# Refining a nanobody against a DUF4258 protein

The starting design is a 119-residue nanobody (VHH) that rests all three CDR loops against the strands and flanking helices of its target, a DUF4258 domain-containing protein from Candidatus Daviesbacteria. All structures and binding effects described here are computed, not measured. Residues are numbered sequentially along each chain, not by an antibody scheme.

Target sequence: MVIKYTKHVYDKLKLQEIIELKINLKTIAGILKNPNTVDESIEPHQSIGSLSRTLSLSVIWKREDGIIKVITFYPARKGRYESKILRRR

Starting nanobody: QVQLAETGGGLVQPGGARTLSCAASESSIRIDIMGWYRQAPGKPRELVAEIFDAGEANYGDSLKGRFTISRDNAANTVNLQMNNLAPEDTALYYCNAERFTRGSDYEYWGQGTQVTVSS

The predicted pose of the binder on its target:
């Protein structure tokens, strides 16, 4: 699996709030390799994995020439993004 | 508390265009996702478009490529350009914003702005 990150992702990883949640490139890559939930029905795609007992991380990505490009990411309370996906449909 | 203010609604002729705008009351905060939903009478609220803080957008299934969303992160504004409007686009359009901060996620909704496409 080859993963690339946007400048936006690198900049967002420098935010104090994100650092305090211990979110880094390894966290993002781990979720892409073993997600709890994946939605590829739309682009950009969304993969969701666990950060902690109460928090999930949503990783927004797309595929370019067999390479995964990470667009952005968002932490949230567990279940939040799954409920939003259902509401969107 | 964040307030969302929508503008740009009104009456439009079939085939016409309209831009909806929405501004968050606080321009200095980070908002992860901004977007637009709509609700026609007797129908559930549906996603029109959402735009991530990176600028990539996701569109609802029913739009057929006629709508374009954009945002200005510095001003915390989001715009929806609507082209080739049809009577089926008549609905109350709501601005939406989602923010994760301080261990919690927050969701904000505007009061809605009506778009009416004359029959």
């Amino acid at each position: 699996m080859v993963i690339k990150y946007t400048k936006h992702v690198y900049d967002k990883l420098k935010l104090q709030e994100i650092i305090e949640l211990k979110i880094n490139l390894k966290t993002i890559a781990g979720i892409l390799k073993n997600p709890n939930t994946v939605d590829e029905s739309i682009e950009p795609h969304q993969s969701i994995g666990s950060l902690s007992r109460t928090l999930s991380l949503s990783v927004i990505w797309k595929r370019e020439d067999g390479i995964i490009k990470v667009i952005t990411f968002y932490p949230a309370r567990k279940g939040r993004y799954e409920s939003k996906i259902l509401r969107r449909r | 508390q964040v307030q969302l203010a929508e503008t740009g609604g009104g009456l439009v002729q079939p085939g016409g265009a309209r831009t909806l705008s929405c501004a968050a009351s606080e321009s200095s905060i980070r908002i992860d996702i901004m977007g637009w939903y709509r609700q026609a009478p007797g129908k559930p609220r549906e996603l029109v478009a959402e735009i991530f803080d990176a600028g990539e957008a996701n569109y609802g299934d029913s739009l057929k490529g006629r709508f374009t969303i954009s945002r200005d992160n510095a001003a915390n504004t989001v715009n929806l350009q609507m082209n080739n409007l049809a009577p089926e686009d008549t609905a109350l359009y709501y601005c939406n914003a989602e923010r994760f901060t301080r261990g919690s996620d927050y969701e904000y909704w505007g009061q809605g702005t009506q778009v009416t496409v004359s029959s």

CDR1 lies near target K12, E17 and Y74. In CDR2, F52 sits among target P44, I60, T72 and Y74, while D53 reaches target H8, K12 and T72. CDR3 sets F100 against target L21, L55, P75 and A76, and its acidic residues face target R77, R80, K84 and R87.

Each variant is made from, and compared with, the current lead, meaning the best design so far. Substitutions are always in the nanobody.

## 1. R30Y

R30Y in CDR1 is predicted to leave binding about the same. The arginine forms a salt bridge with target E17 but sits close to the like charge of target K12. Tyrosine gives up both the attraction and the repulsion, resting against target K12 and L15 instead. These effects may roughly cancel, and the starting design remains the lead.

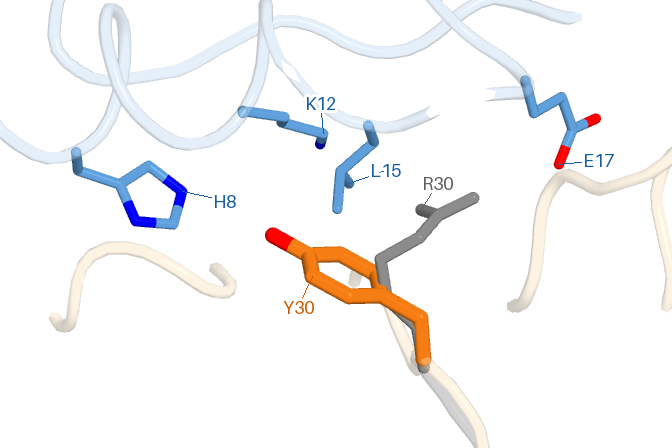
R30Y beside target H8, K12, L15 and E17, with the old side chain gray, the new one orange and the target's residues blue. Throughout, dashed lines are the polar contacts of just the one model drawn; the discussion ignores those that don't recur across predictions.

## 2. D53K

D53K in CDR2 is predicted to weaken binding sharply. The aspartate hydrogen-bonds to target H8 and T72 and pairs with target K12. The variant has no reliable pose, so its contacts are unknown, but a long, positive side chain probably suits neither those hydrogen bonds nor the neighboring lysine. It is discarded.

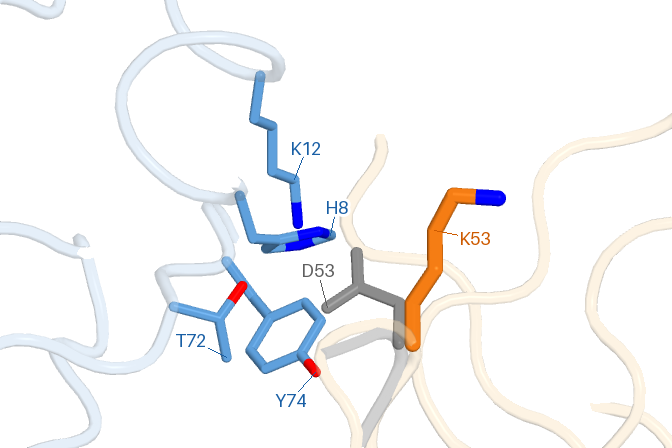
D53K near target H8, K12, T72 and Y74, with the variant laid onto the earlier design's pose.

## 3. D105E

Lengthening a CDR3 acid with D105E is predicted to weaken binding. Glutamate keeps the hydrogen bond to the backbone of target R77 and the salt bridge with target R80, but loses the R77 salt bridge and the close fit against R80. Nanobody Y37 gains a hydrogen bond to target R87. The charge is unchanged, so the shorter side chain seems to fit better, and D105 stays.

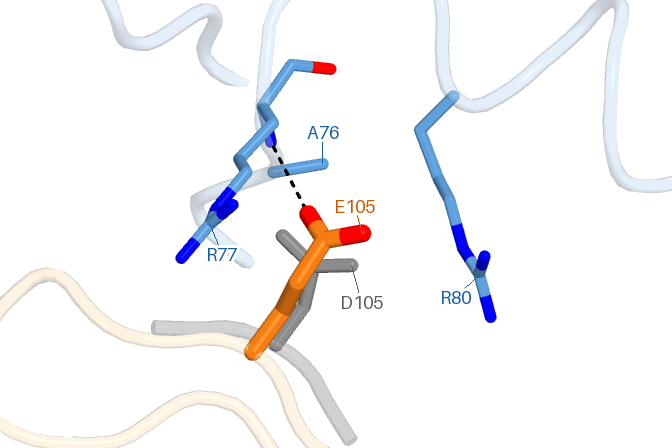
D105E with target A76, R77 and R80.

## 4. F52M, D53L and A54S

Together, the CDR2 substitutions F52M, D53L and A54S are predicted to weaken binding greatly. The variant cannot be placed on the target with confidence. It removes the ring lying among target P44, I60, T72 and Y74 along with the carboxylate serving target H8, K12 and T72, and adds a hydroxyl beside target H8 and I71. No single change can be blamed, and none is kept.

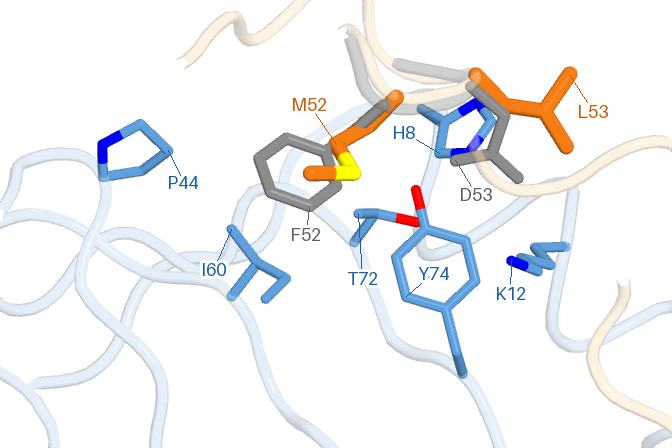
F52M and D53L among target H8, K12, P44, I60, T72 and Y74, with the variant laid onto the earlier design's pose.

## 5. N58R

N58R in CDR2 is predicted to strengthen binding substantially. Asparagine reaches only target I42. Arginine extends along target I42, E43 and P44, hydrogen-bonding to the P44 backbone and to target Q46. Its length and multiple hydrogen-bond donors apparently outweigh the like charge of nearby target R88 and a lost contact between nanobody E98 and target K84. This variant becomes the current lead.

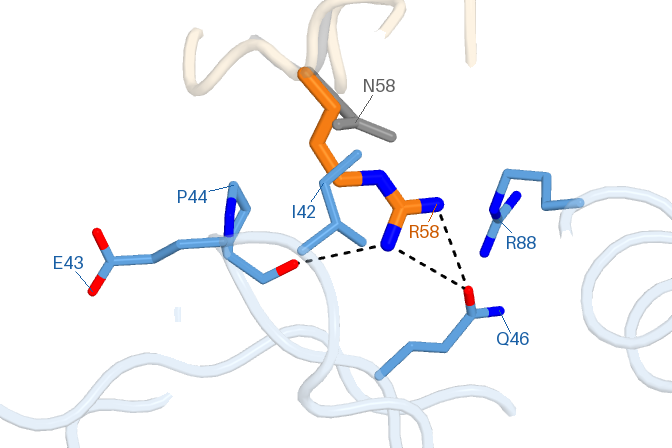
N58R alongside target I42, E43, P44, Q46 and R88.

## 6. F52L, R58M and E98L

Combining F52L and R58M in CDR2 with E98L in CDR3 is predicted to weaken binding severely. The whole pose shifts. Nanobody L52 retains only target I60, M58 moves to target K12 and Y74, and L98 meets target H8 instead of pairing with R80 and K84. Losing a ring and two charged groups at once probably removes too much of what orients the nanobody. The lead is unchanged.

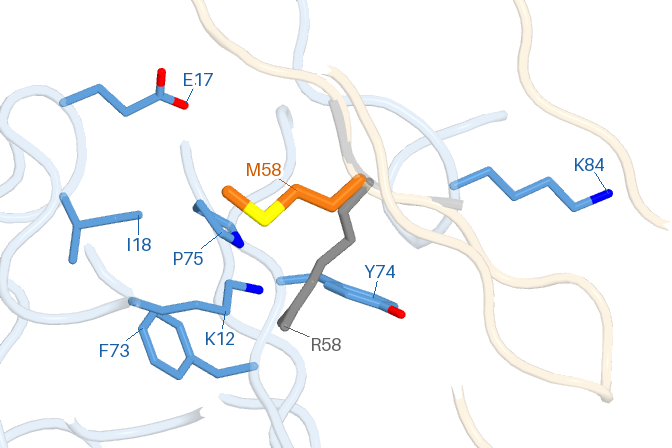
R58M with target K12, E17, I18, F73, Y74, P75 and K84, the old binder laid onto the new pose.

## 7. D105H

For D105H in CDR3, the prediction is much weaker binding. Histidine still lies against target R80, but forms neither the salt bridge with it nor the hydrogen bond to the target R77 backbone. Nanobody E98 also loses its pairing with R80, and F100 shifts from target L55 toward Y74 and Y81. A bulkier, mostly neutral ring appears to unsettle the loop, so it is not adopted.

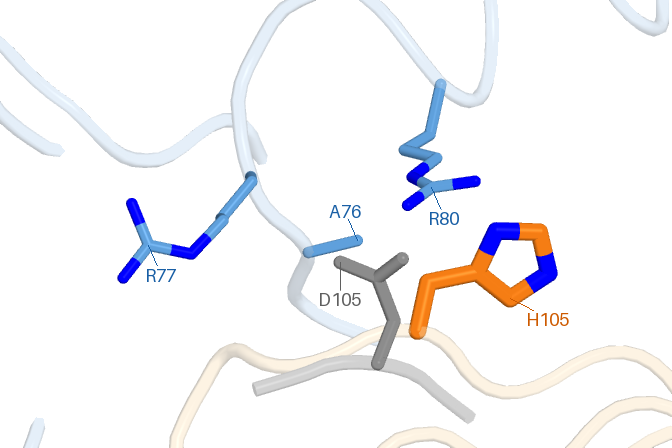
D105H beside target A76, R77 and R80.

## 8. F52M, R102K and D105E

F52M in CDR2, with R102K and D105E in CDR3, is predicted to weaken binding markedly. Methionine keeps target P44, I60 and T72 but misses Y74. Position 102 loses its backbone hydrogen bond to target E17, and E105 touches target A76 and R80 without the aspartate's polar bonds. Although each swap looks conservative, their losses may add up. All are dropped.

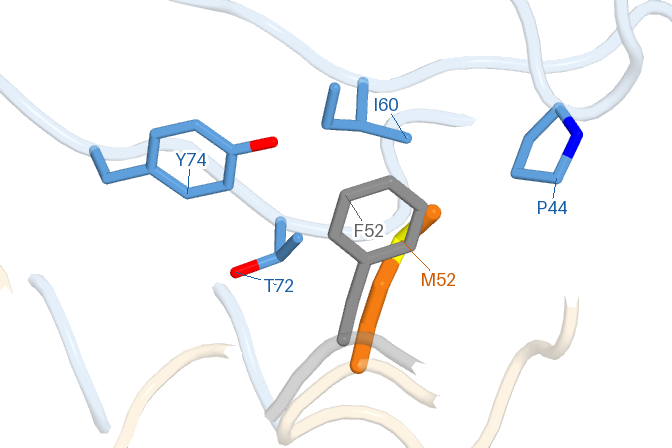
F52M among target P44, I60, T72 and Y74.

## 9. R30V, R58K and D105Y

With one substitution in each loop, R30V, R58K and D105Y, the variant is predicted to weaken binding. Valine makes no lasting target contact. Lysine preserves the hydrogen bond to the target P44 backbone but not the one to Q46, while tyrosine trades the aspartate's polar bonds for contact with target R80 and Y81. Small gains elsewhere evidently do not compensate, and the lead stands.

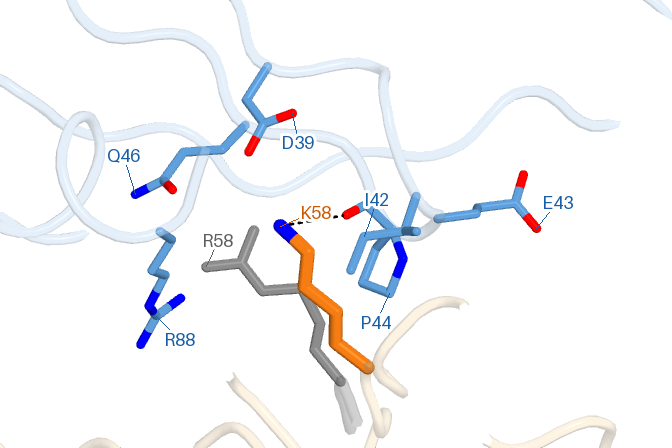
R58K near target D39, I42, E43, P44, Q46 and R88.

## 10. E56I, F100V and D105N

E56I in CDR2, joined by F100V and D105N in CDR3, is predicted to weaken binding by a wide margin. Isoleucine exchanges a salt bridge with target K62 for contact with target P44. Valine reaches only target P75, where phenylalanine also covers L55 and A76. Asparagine retains the hydrogen bond to the target R77 backbone but cannot form a salt bridge with R80. Reduced nonpolar coverage and lost charge may both matter, and the set is rejected.

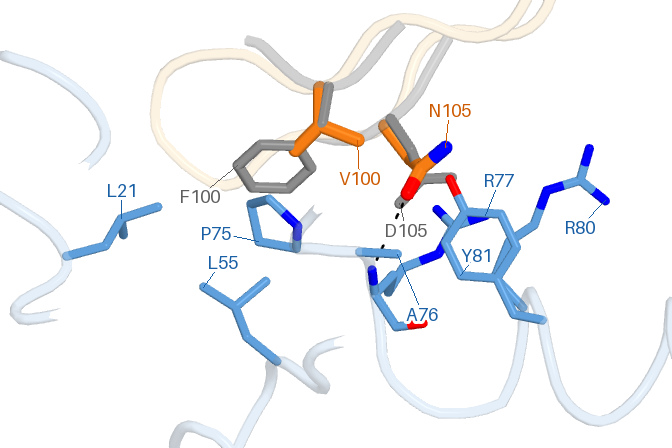
F100V and D105N with target L21, L55, P75, A76, R77, R80 and Y81.

## 11. E98A

E98A in CDR3 is predicted to make little difference to binding. Alanine gives up salt bridges with target R80 and K84 and a hydrogen bond to target Y81. However, nanobody D105 now pairs with target R77, and nanobody E107 with K84. Neighboring acids seem able to cover the loss. With no gain, the lead keeps E98.

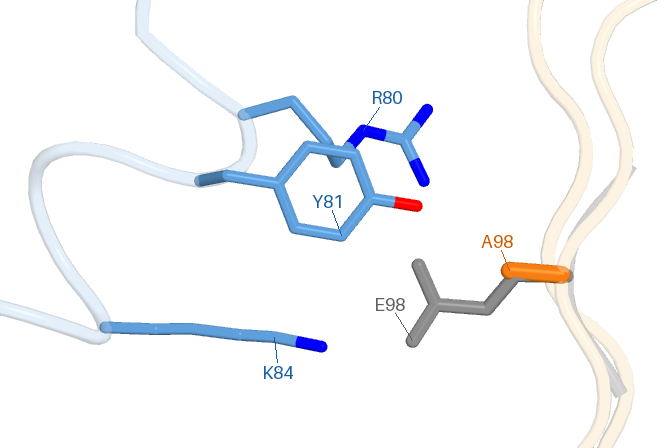
E98A facing target R80, Y81 and K84.

## 12. G103N

Adding a side chain in CDR3 through G103N is predicted to weaken binding. Glycine only grazes target L55 and R77, whereas the asparagine makes a backbone hydrogen bond to R77. Nanobody R102 also gains a salt bridge with target E20, though F100 shifts from target L55 toward Y74. The contacts do not clearly explain the result, but the loop may need glycine's flexibility. G103 stays.

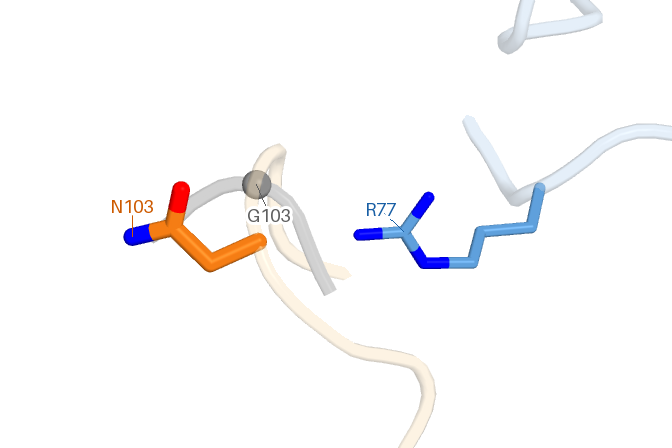
G103N next to target R77.

## 13. R30Y

R30Y, now made on the lead carrying R58, is predicted to strengthen binding. As before, tyrosine lies against target K12 and L15, removing both the repulsion from K12 and the salt bridge with target E17. Nanobody E98 also gains contact with target Y81. The local trade matches the first variant's, so its value seems to depend on the rest of the interface. This variant becomes the current lead.

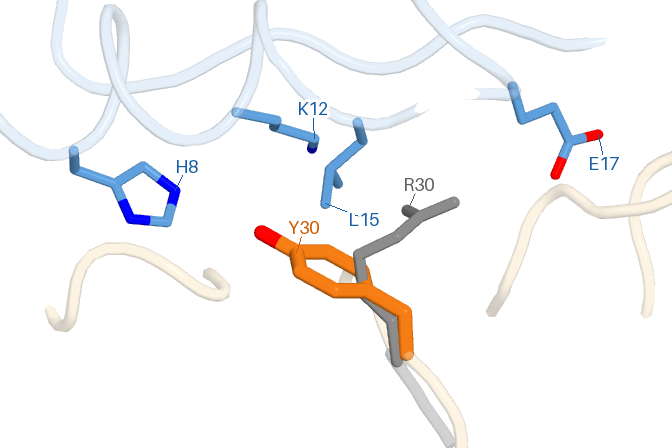
R30Y with target H8, K12, L15 and E17.

## 14. T101V

T101V in CDR3 is predicted to weaken binding drastically. In this comparison, both residues only brush target E17. Nanobody E98 loses its contacts with target Y81, while L47 and E50 gain contacts with target R88, which hardly accounts for so large an effect. Threonine does hydrogen-bond to E17 in the starting design, so its hydroxyl, which valine replaces with a methyl, may matter. T101 is retained.

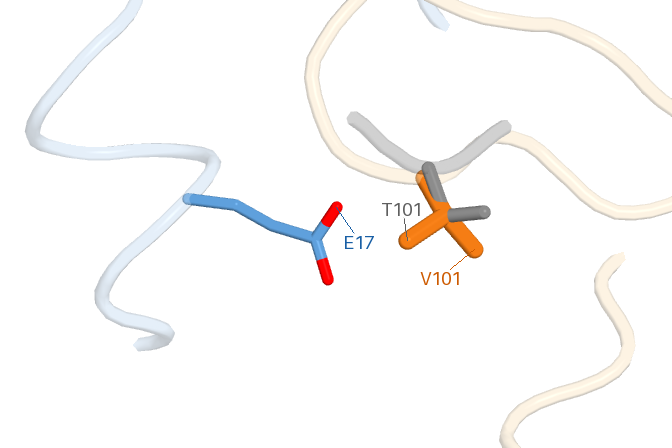
T101V beside target E17.

## 15. Y30G, I33A and D53S

Trimming CDR1 and CDR2 with Y30G, I33A and D53S is predicted to weaken binding heavily. Glycine lets go of target K12 and L15, and alanine of target Y74 and Y81. Serine scarcely reaches target H8, leaving the aspartate's hydrogen bonds and salt bridge unmade. The smaller side chains probably leave too much surface unengaged, and none is carried forward.

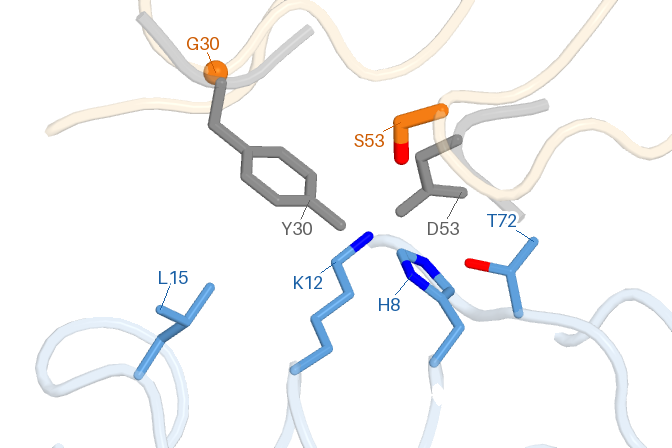
D53S and Y30G near target H8, K12, L15 and T72.

## 16. D32N, A54S and R102G

D32N, A54S and R102G, one in each loop, are together predicted to strengthen binding. Asparagine replaces a salt bridge to target K12 with a hydrogen bond and stays against target Y74. Serine keeps alanine's contacts with target H8 and I71. Glycine loses the backbone hydrogen bond to target E17, and nanobody D105 no longer pairs with target R80. These contacts do not explain the gain, and no substitution can be credited alone. All three enter the current lead.

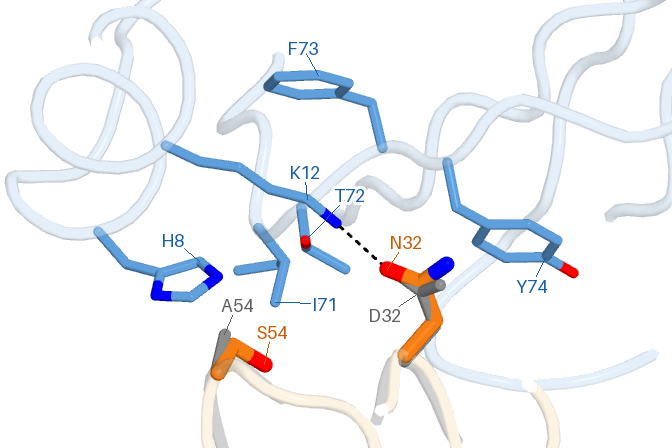
D32N and A54S among target H8, K12, I71, T72, F73 and Y74.

## 17. N32Y

N32Y in CDR1 is predicted to weaken binding. Asparagine hydrogen-bonds to target K12 and touches target Y74, but tyrosine finds no stable partner. Nearby, nanobody Y30 also loses its hold on target K12 and L15. The ring is probably too large for a site that accepts aspartate or asparagine, so N32 remains.

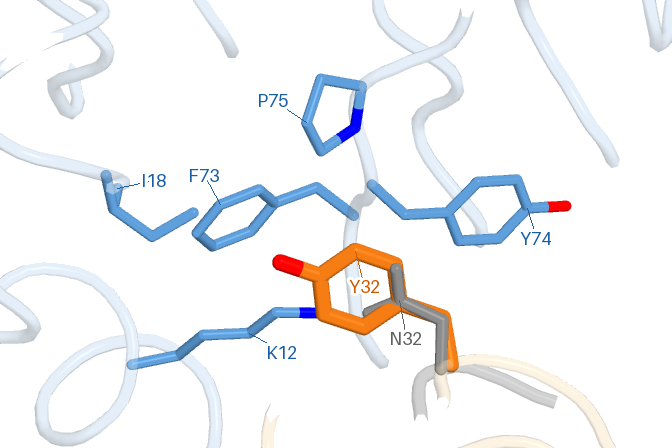
N32Y near target K12, I18, F73, Y74 and P75.

## 18. E56I

On its own, E56I in CDR2 is predicted to leave binding essentially unchanged. Isoleucine keeps target I71 and gains P44 while giving up the salt bridge with target K62, and nanobody F52 loses contact with target P44 and Y74. The exchange seems even, which suggests that the CDR3 substitutions caused most of the loss in variant 10. The lead keeps E56.

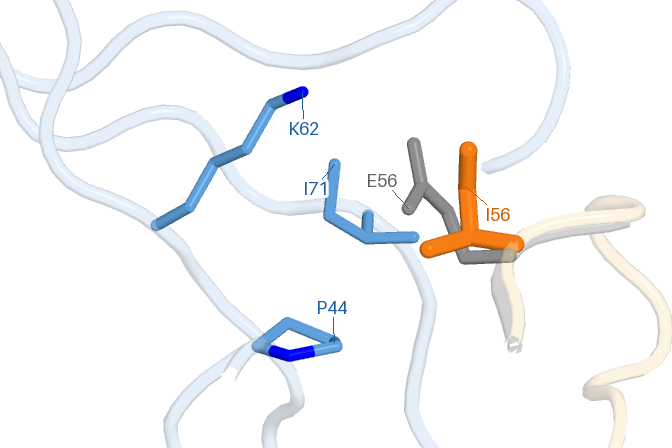
E56I with target P44, K62 and I71.

## The final design

The best design overall is variant 16, carrying R30Y, D32N, A54S, N58R and R102G. It is predicted to bind much more strongly than the starting design, and its interface is modelled with confidence.

Final nanobody: QVQLAETGGGLVQPGGARTLSCAASESSIYINIMGWYRQAPGKPRELVAEIFDSGEARYGDSLKGRFTISRDNAANTVNLQMNNLAPEDTALYYCNAERFTGGSDYEYWGQGTQVTVSS

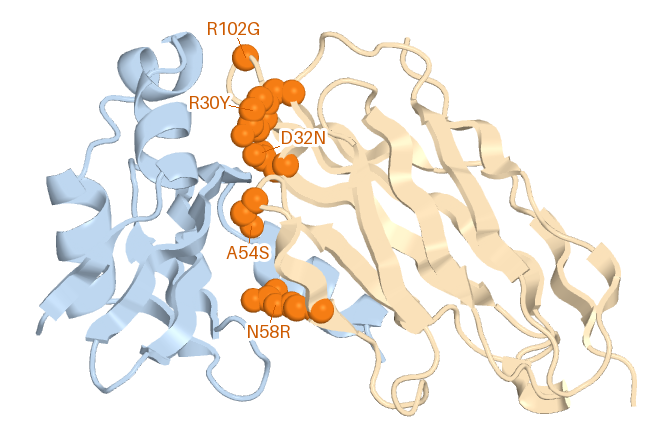
The whole final complex, with the target pale blue, the binder pale orange and the side chains that differ from the start as orange spheres.

## What this target wants from a binder

In CDR2, the predictions favor arginine at 58, long enough to follow the target's I42 loop and hydrogen-bond to P44 and Q46. They also favor a short acid at 53, facing target H8, K12 and T72. Phenylalanines at nanobody positions 52 and 100 cover the patches around target I60 and P75. Every variant replacing either one fares much worse, though always alongside other changes.

In CDR3, the predictions favor aspartate at 105 against target R77 and R80 and, for less certain reasons, threonine at 101 and glycine at 103. In CDR1, they favor a compact polar residue at 32 and, once R58 is present, tyrosine at 30 against target K12 and L15.

Nanobody positions 56 and 98 each tolerate losing their charge, so a salt bridge in a model need not be essential. The changes to avoid are a positive charge at 53, a bulky ring at 32, a longer or bulkier residue at 105, loss of the hydroxyl at 101, and stripping several contacting side chains at once.